The target is a cupin fold metalloprotein of the WbuC family.

Target sequence: MIKITDKLMNTLSSKAKTSVRKRCNYNFHNSNSDCIQRFLNVAEPDTYVRSHKHENPDKIEIFLILKGRVLVIEFDDDGKITDHIILDSEKGNNGVEISPKTWHSFIVLKEGSVLYEIKEGPYIMETDKIFAEWAPEEGTKEAQKFNEKILSNLKIHLS

Starting minibinder sequence: HPLSPEQEILKELRRAKLQDELAQAQQMLEPLAAQGDEEKNRAAIQHNQAAAAKVQGMIRKVDRL

The two are predicted to dock like this:
């Protein structure tokens, strides 16, 4: 039995806060070859997840909120927001399932946020994600402005 | 030929992405070694070791820029 505890989550949040990318994974699957990839995605508000889709290979992806607050967003091919949800178990918004070929991202709204993520495997780094051309590259000034614009358009505040 | 400031930032980000991949492969190895059943876990151990070695090679390539 592998236990998901506050001690584990707090340790991972501390790692995420000191990381360059402001997030880290903790994998429960045995290897990248496993047909069911299962992991904690532990992230801080400063992290930038470039909008992407899973296509060829097609993958279903599930996000469940364990701690904190995370905005999940879906987009059309032109980068227009088509759906969103704030995951927060205290508000009864516990998770989402993302269909294959769907442009999506998330924005972390609270320090110490933890997602339990389930995704179809195998994982191959080079083919796992197709990044959206209309979304800025990670590490650029445009990346932070992109997230700020989404939050402003949706009238959402960090907390 | 020295890198521009922008190229240095992109190099450091690429290195950080690869370091995250390496850390994930290494983290998956820890419980497999702790279980003590080498036969049962052999394929997973080999896969994680190969993934780590591939990523370490990619990090060395980035470090030579």
């Amino acid at each position: 039995m592998i236990k998901i505890t506050d001690k584990l989550m707090n340790t991972l949040s501390s790692k995420a806060k000191t990381s360059v990318r402001k997030r880290c994974n903790y994998n429960f699957h045995n290897s990248n070859s496993d047909c069911i990839q299962r992991f904690l995605n532990v992230a801080e508000p400063d992290t930038y997840v470039r909008s992407h889709k899973h296509e060829n290979p097609d993958k279903i992806e599930i996000f469940l909120i364990l701690k904190g607050r995370v905005l999940v967003i879906e987009f059309d091919d032109d980068g227009k927001i088509t759906d969103h949800i704030i995951l927060d178990s205290e508000k009864g918004n516990n998770g989402v399932e993302i269909s294959p070929k769907t442009w999506h991202s998330f924005i972390v709204l609270k320090e110490g946020s933890v997602l339990y993520e389930i995704k179809e495997g195998p994982y191959i780094m080079e083919t796992d994600k197709i990044f959206a051309e209309w979304a800025p590259e990670e590490g650029t000034k445009e990346a932070q402005k992109f997230n700020e614009k989404i939050l402003s358009n949706l009238k959402i505040h960090l907390s | 030929h020295p890198l521009s400031p922008e190229q240095e930032i992109l190099k450091e980000l690429r290195r950080a992405k690869l370091q995250d991949e390496l850390a994930q492969a290494q983290q998956m190895l820890e419980p497999l070694a702790a279980q003590g059943d080498e036969e049962k876990n052999r394929a997973a151990i080999q896969h994680n070791q190969a993934a780590a070695a591939k990523v370490q090679g990619m990090i060395r390539k980035v470090d030579r820029l």

All structures and binding outcomes described here are computed predictions, not measurements.

## Candidate 1: position 20

The model says that changing binder Asp20 to Glu greatly weakens the interface. Asp20, in the first helix, forms a salt bridge with target Arg21, whereas the variant cannot be placed reliably. Glutamate keeps the charge but adds a methylene, which suggests that reach matters here. The starting design remains the running best.

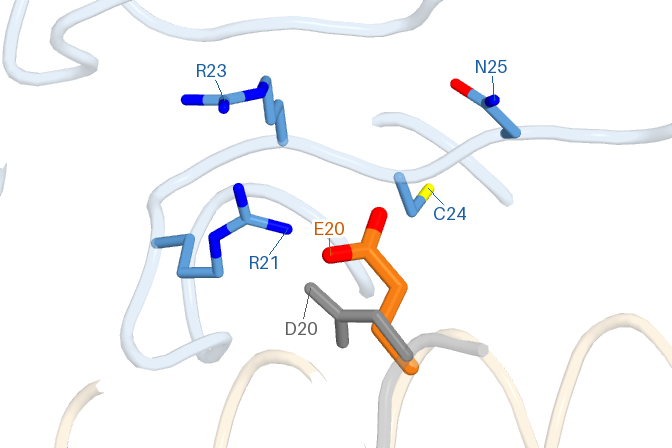
Asp20 to Glu is overlaid on the earlier pose, with the old side chain gray, the new one orange, and target Arg21, Arg23, Cys24 and Asn25 blue. Only one of the repeated predictions is pictured each time, with dashes for its possible hydrogen bonds; the text counts only contacts that most of the models share.

## Candidate 2: position 21

Glu21 to Leu is predicted to be highly unfavorable for binding. This first-helix glutamate hydrogen-bonds to target Tyr123 and lies against both that residue and Met125. Leucine cannot form the bond, a possible reason that no dependable binding arrangement emerges.

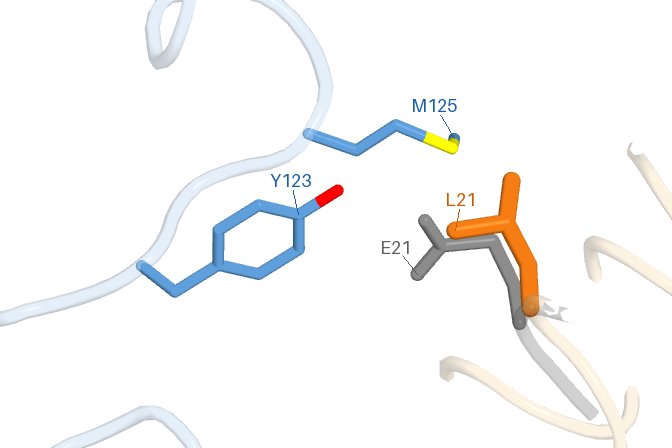
Glu21 to Leu is shown beside target Tyr123 and Met125.

## Candidate 3: positions 21 and 28

For engagement of the target, the computed outcome of Glu21 to Val with Met28 to Gln is a large loss. Met28, further along the first helix, rests against target Asn27, His29, Asn30 and Ser31. The pair removes the polar partner of target Tyr123 and makes position 28 more polar. The binder's placement becomes uncertain, and this candidate cannot separate the two effects.

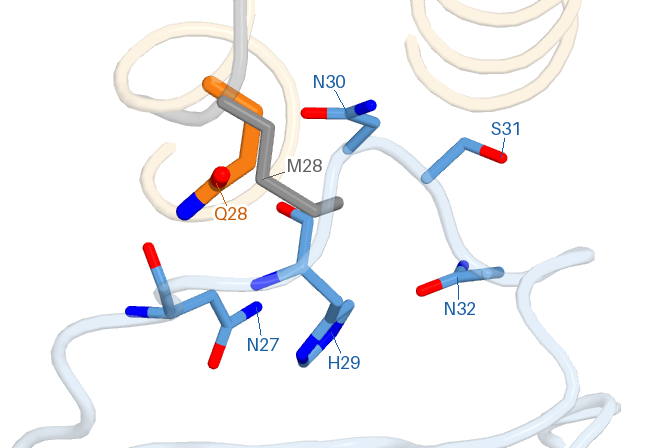
Met28 to Gln is overlaid on the earlier pose near target Asn27, His29, Asn30 and Ser31.

## Candidate 4: position 28

In terms of predicted binding, Met28 to His makes the binder far inferior to the running best. No reliable complex is obtained. A rigid, polar ring probably cannot follow the target surface around Asn27 and the His29–Ser31 loop as flexible methionine does.

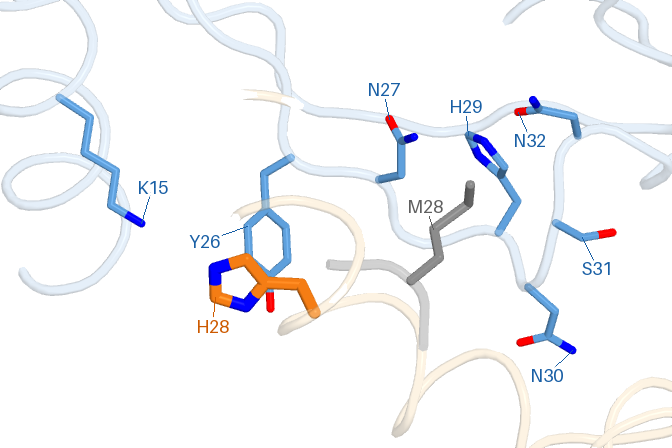
Met28 to His is superimposed on the earlier pose among target residues including Tyr26, Asn27, His29 and Asn30.

## Candidate 5: positions 47 and 48

According to the model, His47 to Gln with Asn48 to Ser severely weakens the interface. In the second helix, His47 touches target Ser33, while Asn48 hydrogen-bonds to the backbone of target Asn30 and contacts Ser31. The variant has no well-defined position on the target. Serine may be too short to reach that backbone, although either substitution could be responsible.

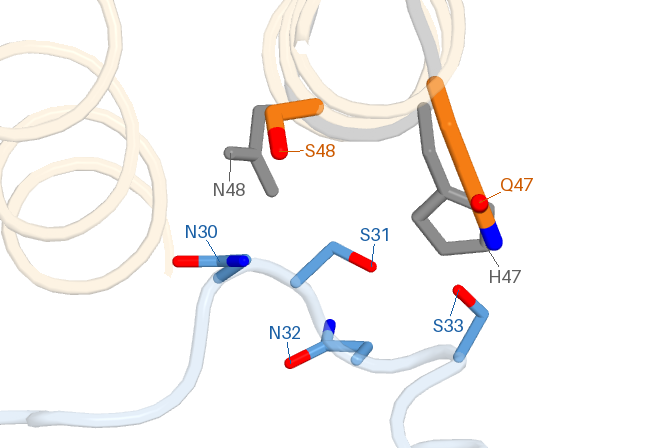
His47 to Gln and Asn48 to Ser are overlaid on the earlier pose beside target Asn30 through Ser33.

## Candidate 6: position 21

Glu21 to Met is computed to be strongly unfavorable for binding. Methionine keeps contact with target Met125 but loses both the hydrogen bond and the packing with Tyr123. Binder Leu18 also leaves target Met125, while binder Leu10 reaches target Gly139. Nonpolar contact apparently does not replace the interaction with the tyrosine.

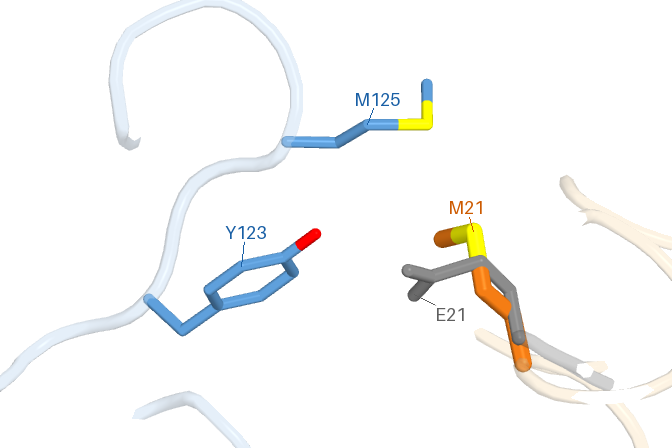
Glu21 to Met is shown with target Tyr123 and Met125.

## Candidate 7: position 21

The predicted result of Glu21 to Gln for target engagement is a large loss. Glutamine has nearly the same shape and could still hydrogen-bond to target Tyr123, yet the model finds no convincing placement. In this background, the charged carboxylate may be the better partner.

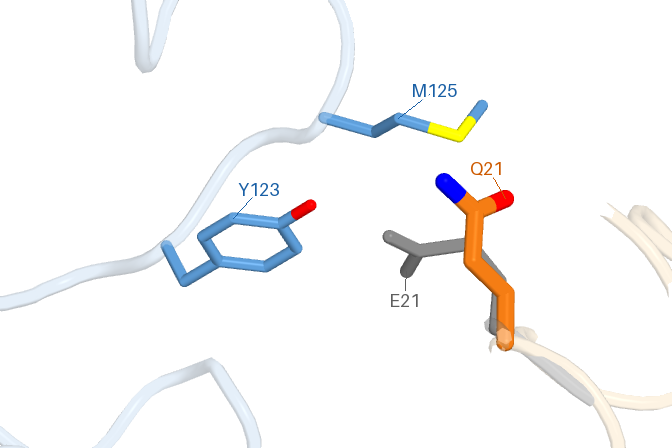
Glu21 to Gln is laid over the earlier pose next to target Tyr123 and Met125.

## Candidate 8: position 28

Met28 to Gln alone is expected to make binding far poorer than in the running best. Methionine's fit against target Asn27 and His29–Ser31 gives way to an unresolved complex, even with binder Glu21 intact. Together with the histidine result, this suggests that the site prefers a flexible, nonpolar side chain despite its polar neighbors.

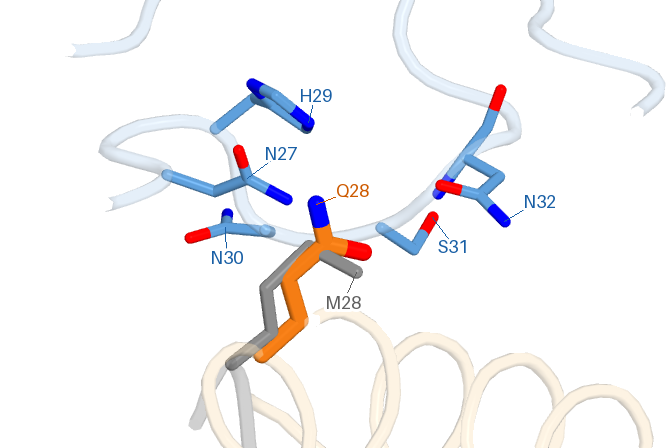
Met28 to Gln is superimposed on the earlier pose beside target Asn27 and His29 through Asn32.

## Candidate 9: position 13

The model indicates that Leu13 to Tyr strengthens the interface. In the first helix, leucine contacts only target Glu138, whereas tyrosine touches Val20, Arg21, Glu138 and Gly139. Binder Ile9 and Leu10 also gain contact with target Gly139, and binder Glu12 with target Val20. The larger ring seems to bridge two target loops, outweighing a lost salt bridge between binder Lys17 and target Glu138. This candidate becomes the running best, and Tyr13 is carried forward.

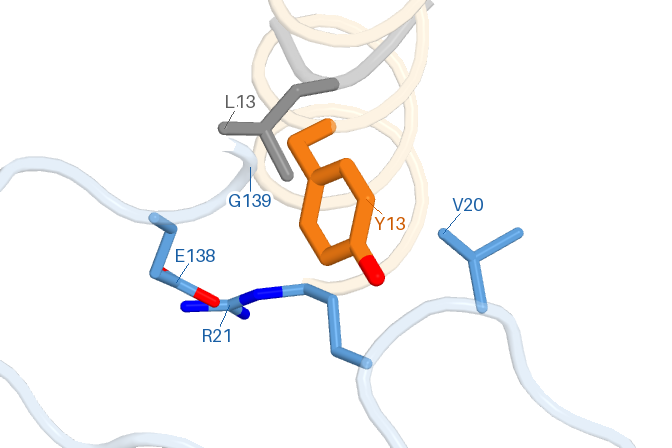
Leu13 to Tyr is shown with target Val20, Arg21, Glu138 and Gly139.

## Candidate 10: position 48

Asn48 to Gly is predicted to be very unfavorable for binding. Glycine loses the hydrogen bond to the target Asn30 backbone and the contact with Ser31. Binder Ala44 and His47 also part from target Asn30 and Ser33, respectively, and binder Gln24 loses a hydrogen bond to target Asn27. Asn48 thus appears to hold the second helix against this loop, though glycine may also destabilize the helix itself.

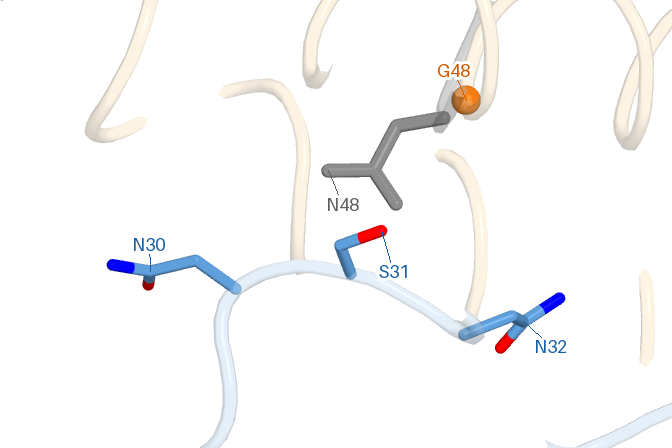
Asn48 to Gly is shown near target Asn30, Ser31 and Asn32.

## Candidate 11: position 12

For target engagement, the modelled outcome of Glu12 to Arg is essentially no change. Both side chains lean from the first helix onto target Val20. That contact is nonpolar, which may explain why charge reversal is tolerated. The running best keeps Glu12.

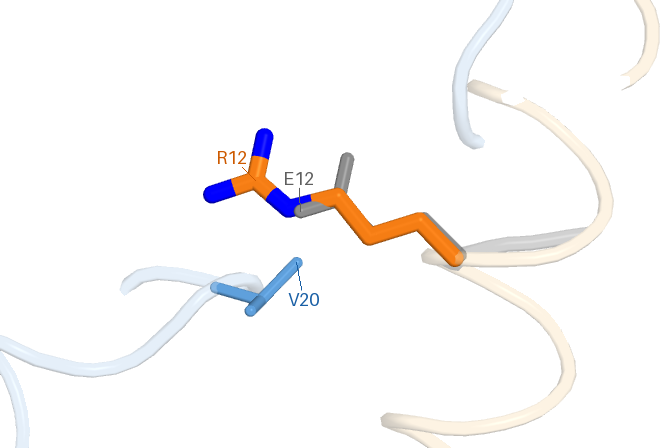
Glu12 to Arg is shown beside target Val20.

## Candidate 12: positions 17 and 27

In predicted binding, Lys17 to Tyr with Gln27 to Asn, both in the first helix, leaves the binder inferior to the running best. Tyr17 retains contact with target Arg21 and adds Met125. The shorter amide at binder position 27 loses its packing against target Tyr26 and its hydrogen bond to the target Asn27 backbone. Binder Gln24 gains contact with target Asn27, while binder Arg14 loses a salt bridge to target Glu137. Lost reach at position 27 is a plausible cause, but it is not isolated.

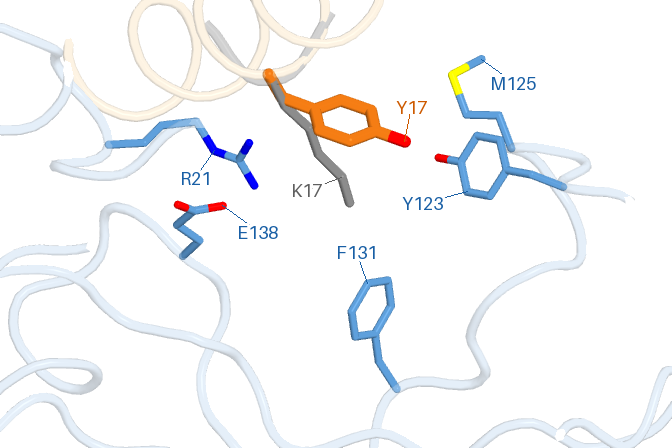
Lys17 to Tyr is shown with target Arg21, Tyr123, Met125, Phe131 and Glu138.

## Candidate 13: positions 17 and 21

The model says that Lys17 to Trp with Glu21 to Gln leaves the interface about as strong as before. Trp17 keeps contact with target Arg21 and adds Met125. Gln21 preserves the hydrogen bond and packing with target Tyr123 but gives up Met125, and binder Arg14 again loses its salt bridge. Given the earlier cost of Gln21, either Tyr13 or Trp17, or both, may be compensating. Neither new substitution is retained.

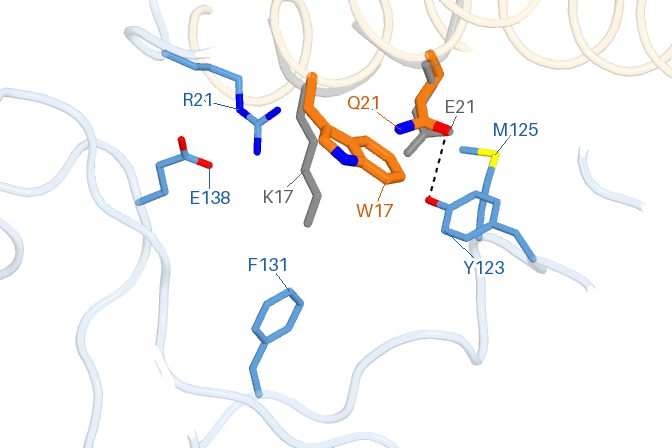
Lys17 to Trp and Glu21 to Gln are shown among target Arg21, Tyr123, Met125, Phe131 and Glu138.

## Candidate 14: positions 27 and 48

Gln27 to His with Asn48 to Leu is computed to be highly unfavorable for binding. His27 maintains the contact with target Tyr26 and the bond to the target Asn27 backbone. Leu48 cannot bond to the target Asn30 backbone and only grazes Asn30 and Asn32. Binder Ala44 and His47 lose their loop contacts, although binder Val55 gains one with target Met125. The resemblance to the glycine variant points toward position 48 without proving it responsible.

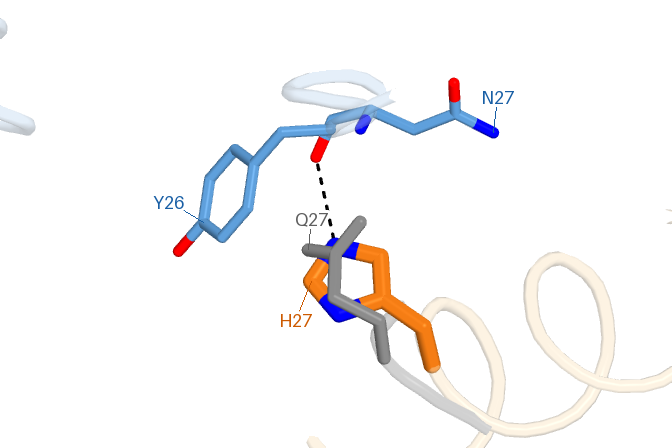
Gln27 to His is shown against target Tyr26 and Asn27.

## Candidate 15: positions 6 and 32

The expected outcome of Glu6 to Met with Leu32 to Phe is a large loss of target engagement. Early in the first helix, Glu6 has no lasting target contact, and methionine merely brushes target Thr140. Near the other end, Leu32 rests on target Asn30, which phenylalanine scarcely meets. Binder Leu10 and Arg14 lose target Gly139 and Glu137, respectively, while binder His47 gains target Ser31. The ring may fit poorly, but the two effects cannot be separated.

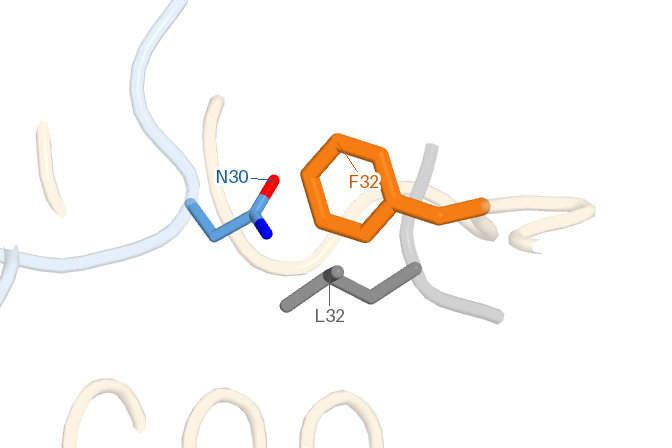
Leu32 to Phe is shown beside target Asn30.

## Candidate 16: positions 16 and 21

In terms of modelled binding, Ala16 to Trp with Glu21 to Leu puts the binder far below the running best. Ala16 sits on the first helix against target Val20 and Arg21, where tryptophan may be too bulky, and Leu21 cannot hydrogen-bond to target Tyr123. No trustworthy placement results. Leu21 alone had that effect in the starting design, so the cost of Trp16 is unknown.

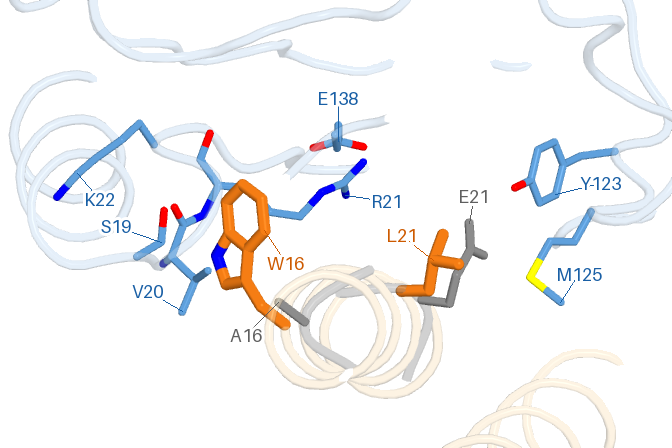
Ala16 to Trp and Glu21 to Leu are overlaid on the earlier pose near target residues including Val20, Arg21, Tyr123 and Met125.

## Candidate 17: positions 31 and 51

According to the model, Pro31 to Asn with Ala51 to Tyr strengthens the interface. Pro31 makes no consistent target contact, whereas Asn31 hydrogen-bonds to target Tyr26, and binder Gln35 gains a hydrogen bond to target Asn30. In the second helix, Ala51 only skims target Asn32, and Tyr51 extends this faint contact to Tyr123 and Met125. Binder Arg14 loses its salt bridge, and binder His47 leaves target Ser33. The new bonds, perhaps helped by removing proline from the first helix, could explain the gain, but neither substitution is tested alone. Both are carried forward.

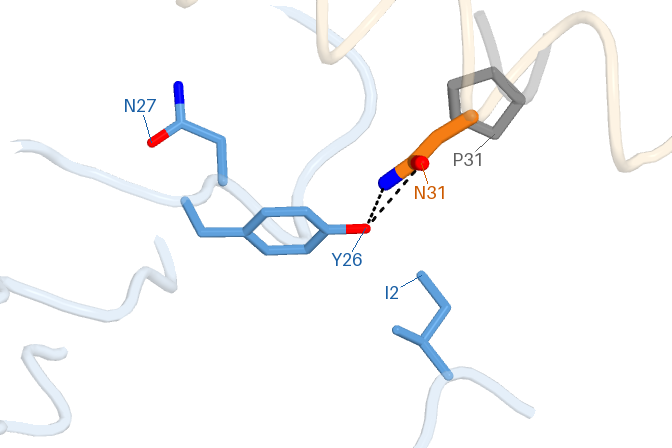
Pro31 to Asn is shown with target Ile2, Tyr26 and Asn27.

## Final design

The best design overall is candidate 17, which combines Leu13 to Tyr, Pro31 to Asn and Ala51 to Tyr. Its interface is modelled with confidence, and it is predicted to bind far better than the starting design.

Final sequence: HPLSPEQEILKEYRRAKLQDELAQAQQMLENLAAQGDEEKNRAAIQHNQAYAAKVQGMIRKVDRL

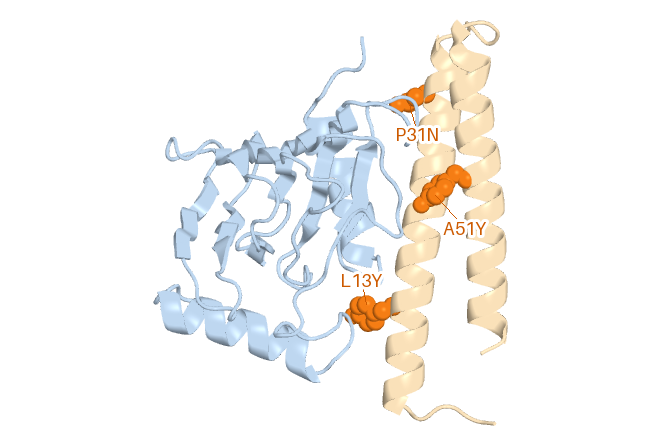
The final complex shows the target in pale blue and the binder in pale orange, with side chains that differ from the start as orange spheres.

## What the target wants from a binder

The predictions favor a long helix that pairs packing with well-placed polar groups. Tyrosine at binder position 13 spans the target's Val20–Arg21 and Glu138–Gly139 loops, and the short acid Asp20 meets target Arg21. Position 21 favors a hydrogen-bonding partner for target Tyr123, with glutamate the safest choice and glutamine tolerated only in the design carrying Tyr13 and Trp17.

Along target Tyr26–Ser31, the predictions favor flexible, nonpolar methionine at binder position 28 and a backbone-bonding asparagine at 48 on the second helix. Paired substitutions give less direct support for keeping Leu32, for a side chain at 27 that reaches the target backbone, and for adding Asn31 together with Tyr51. Position 12 accepts either charge, and the contacts of binder Arg14 and His47 appear dispensable.

The predictions argue against lengthening binder Asp20, placing a nonpolar residue at 21, making 28 polar, or removing the amide at 48.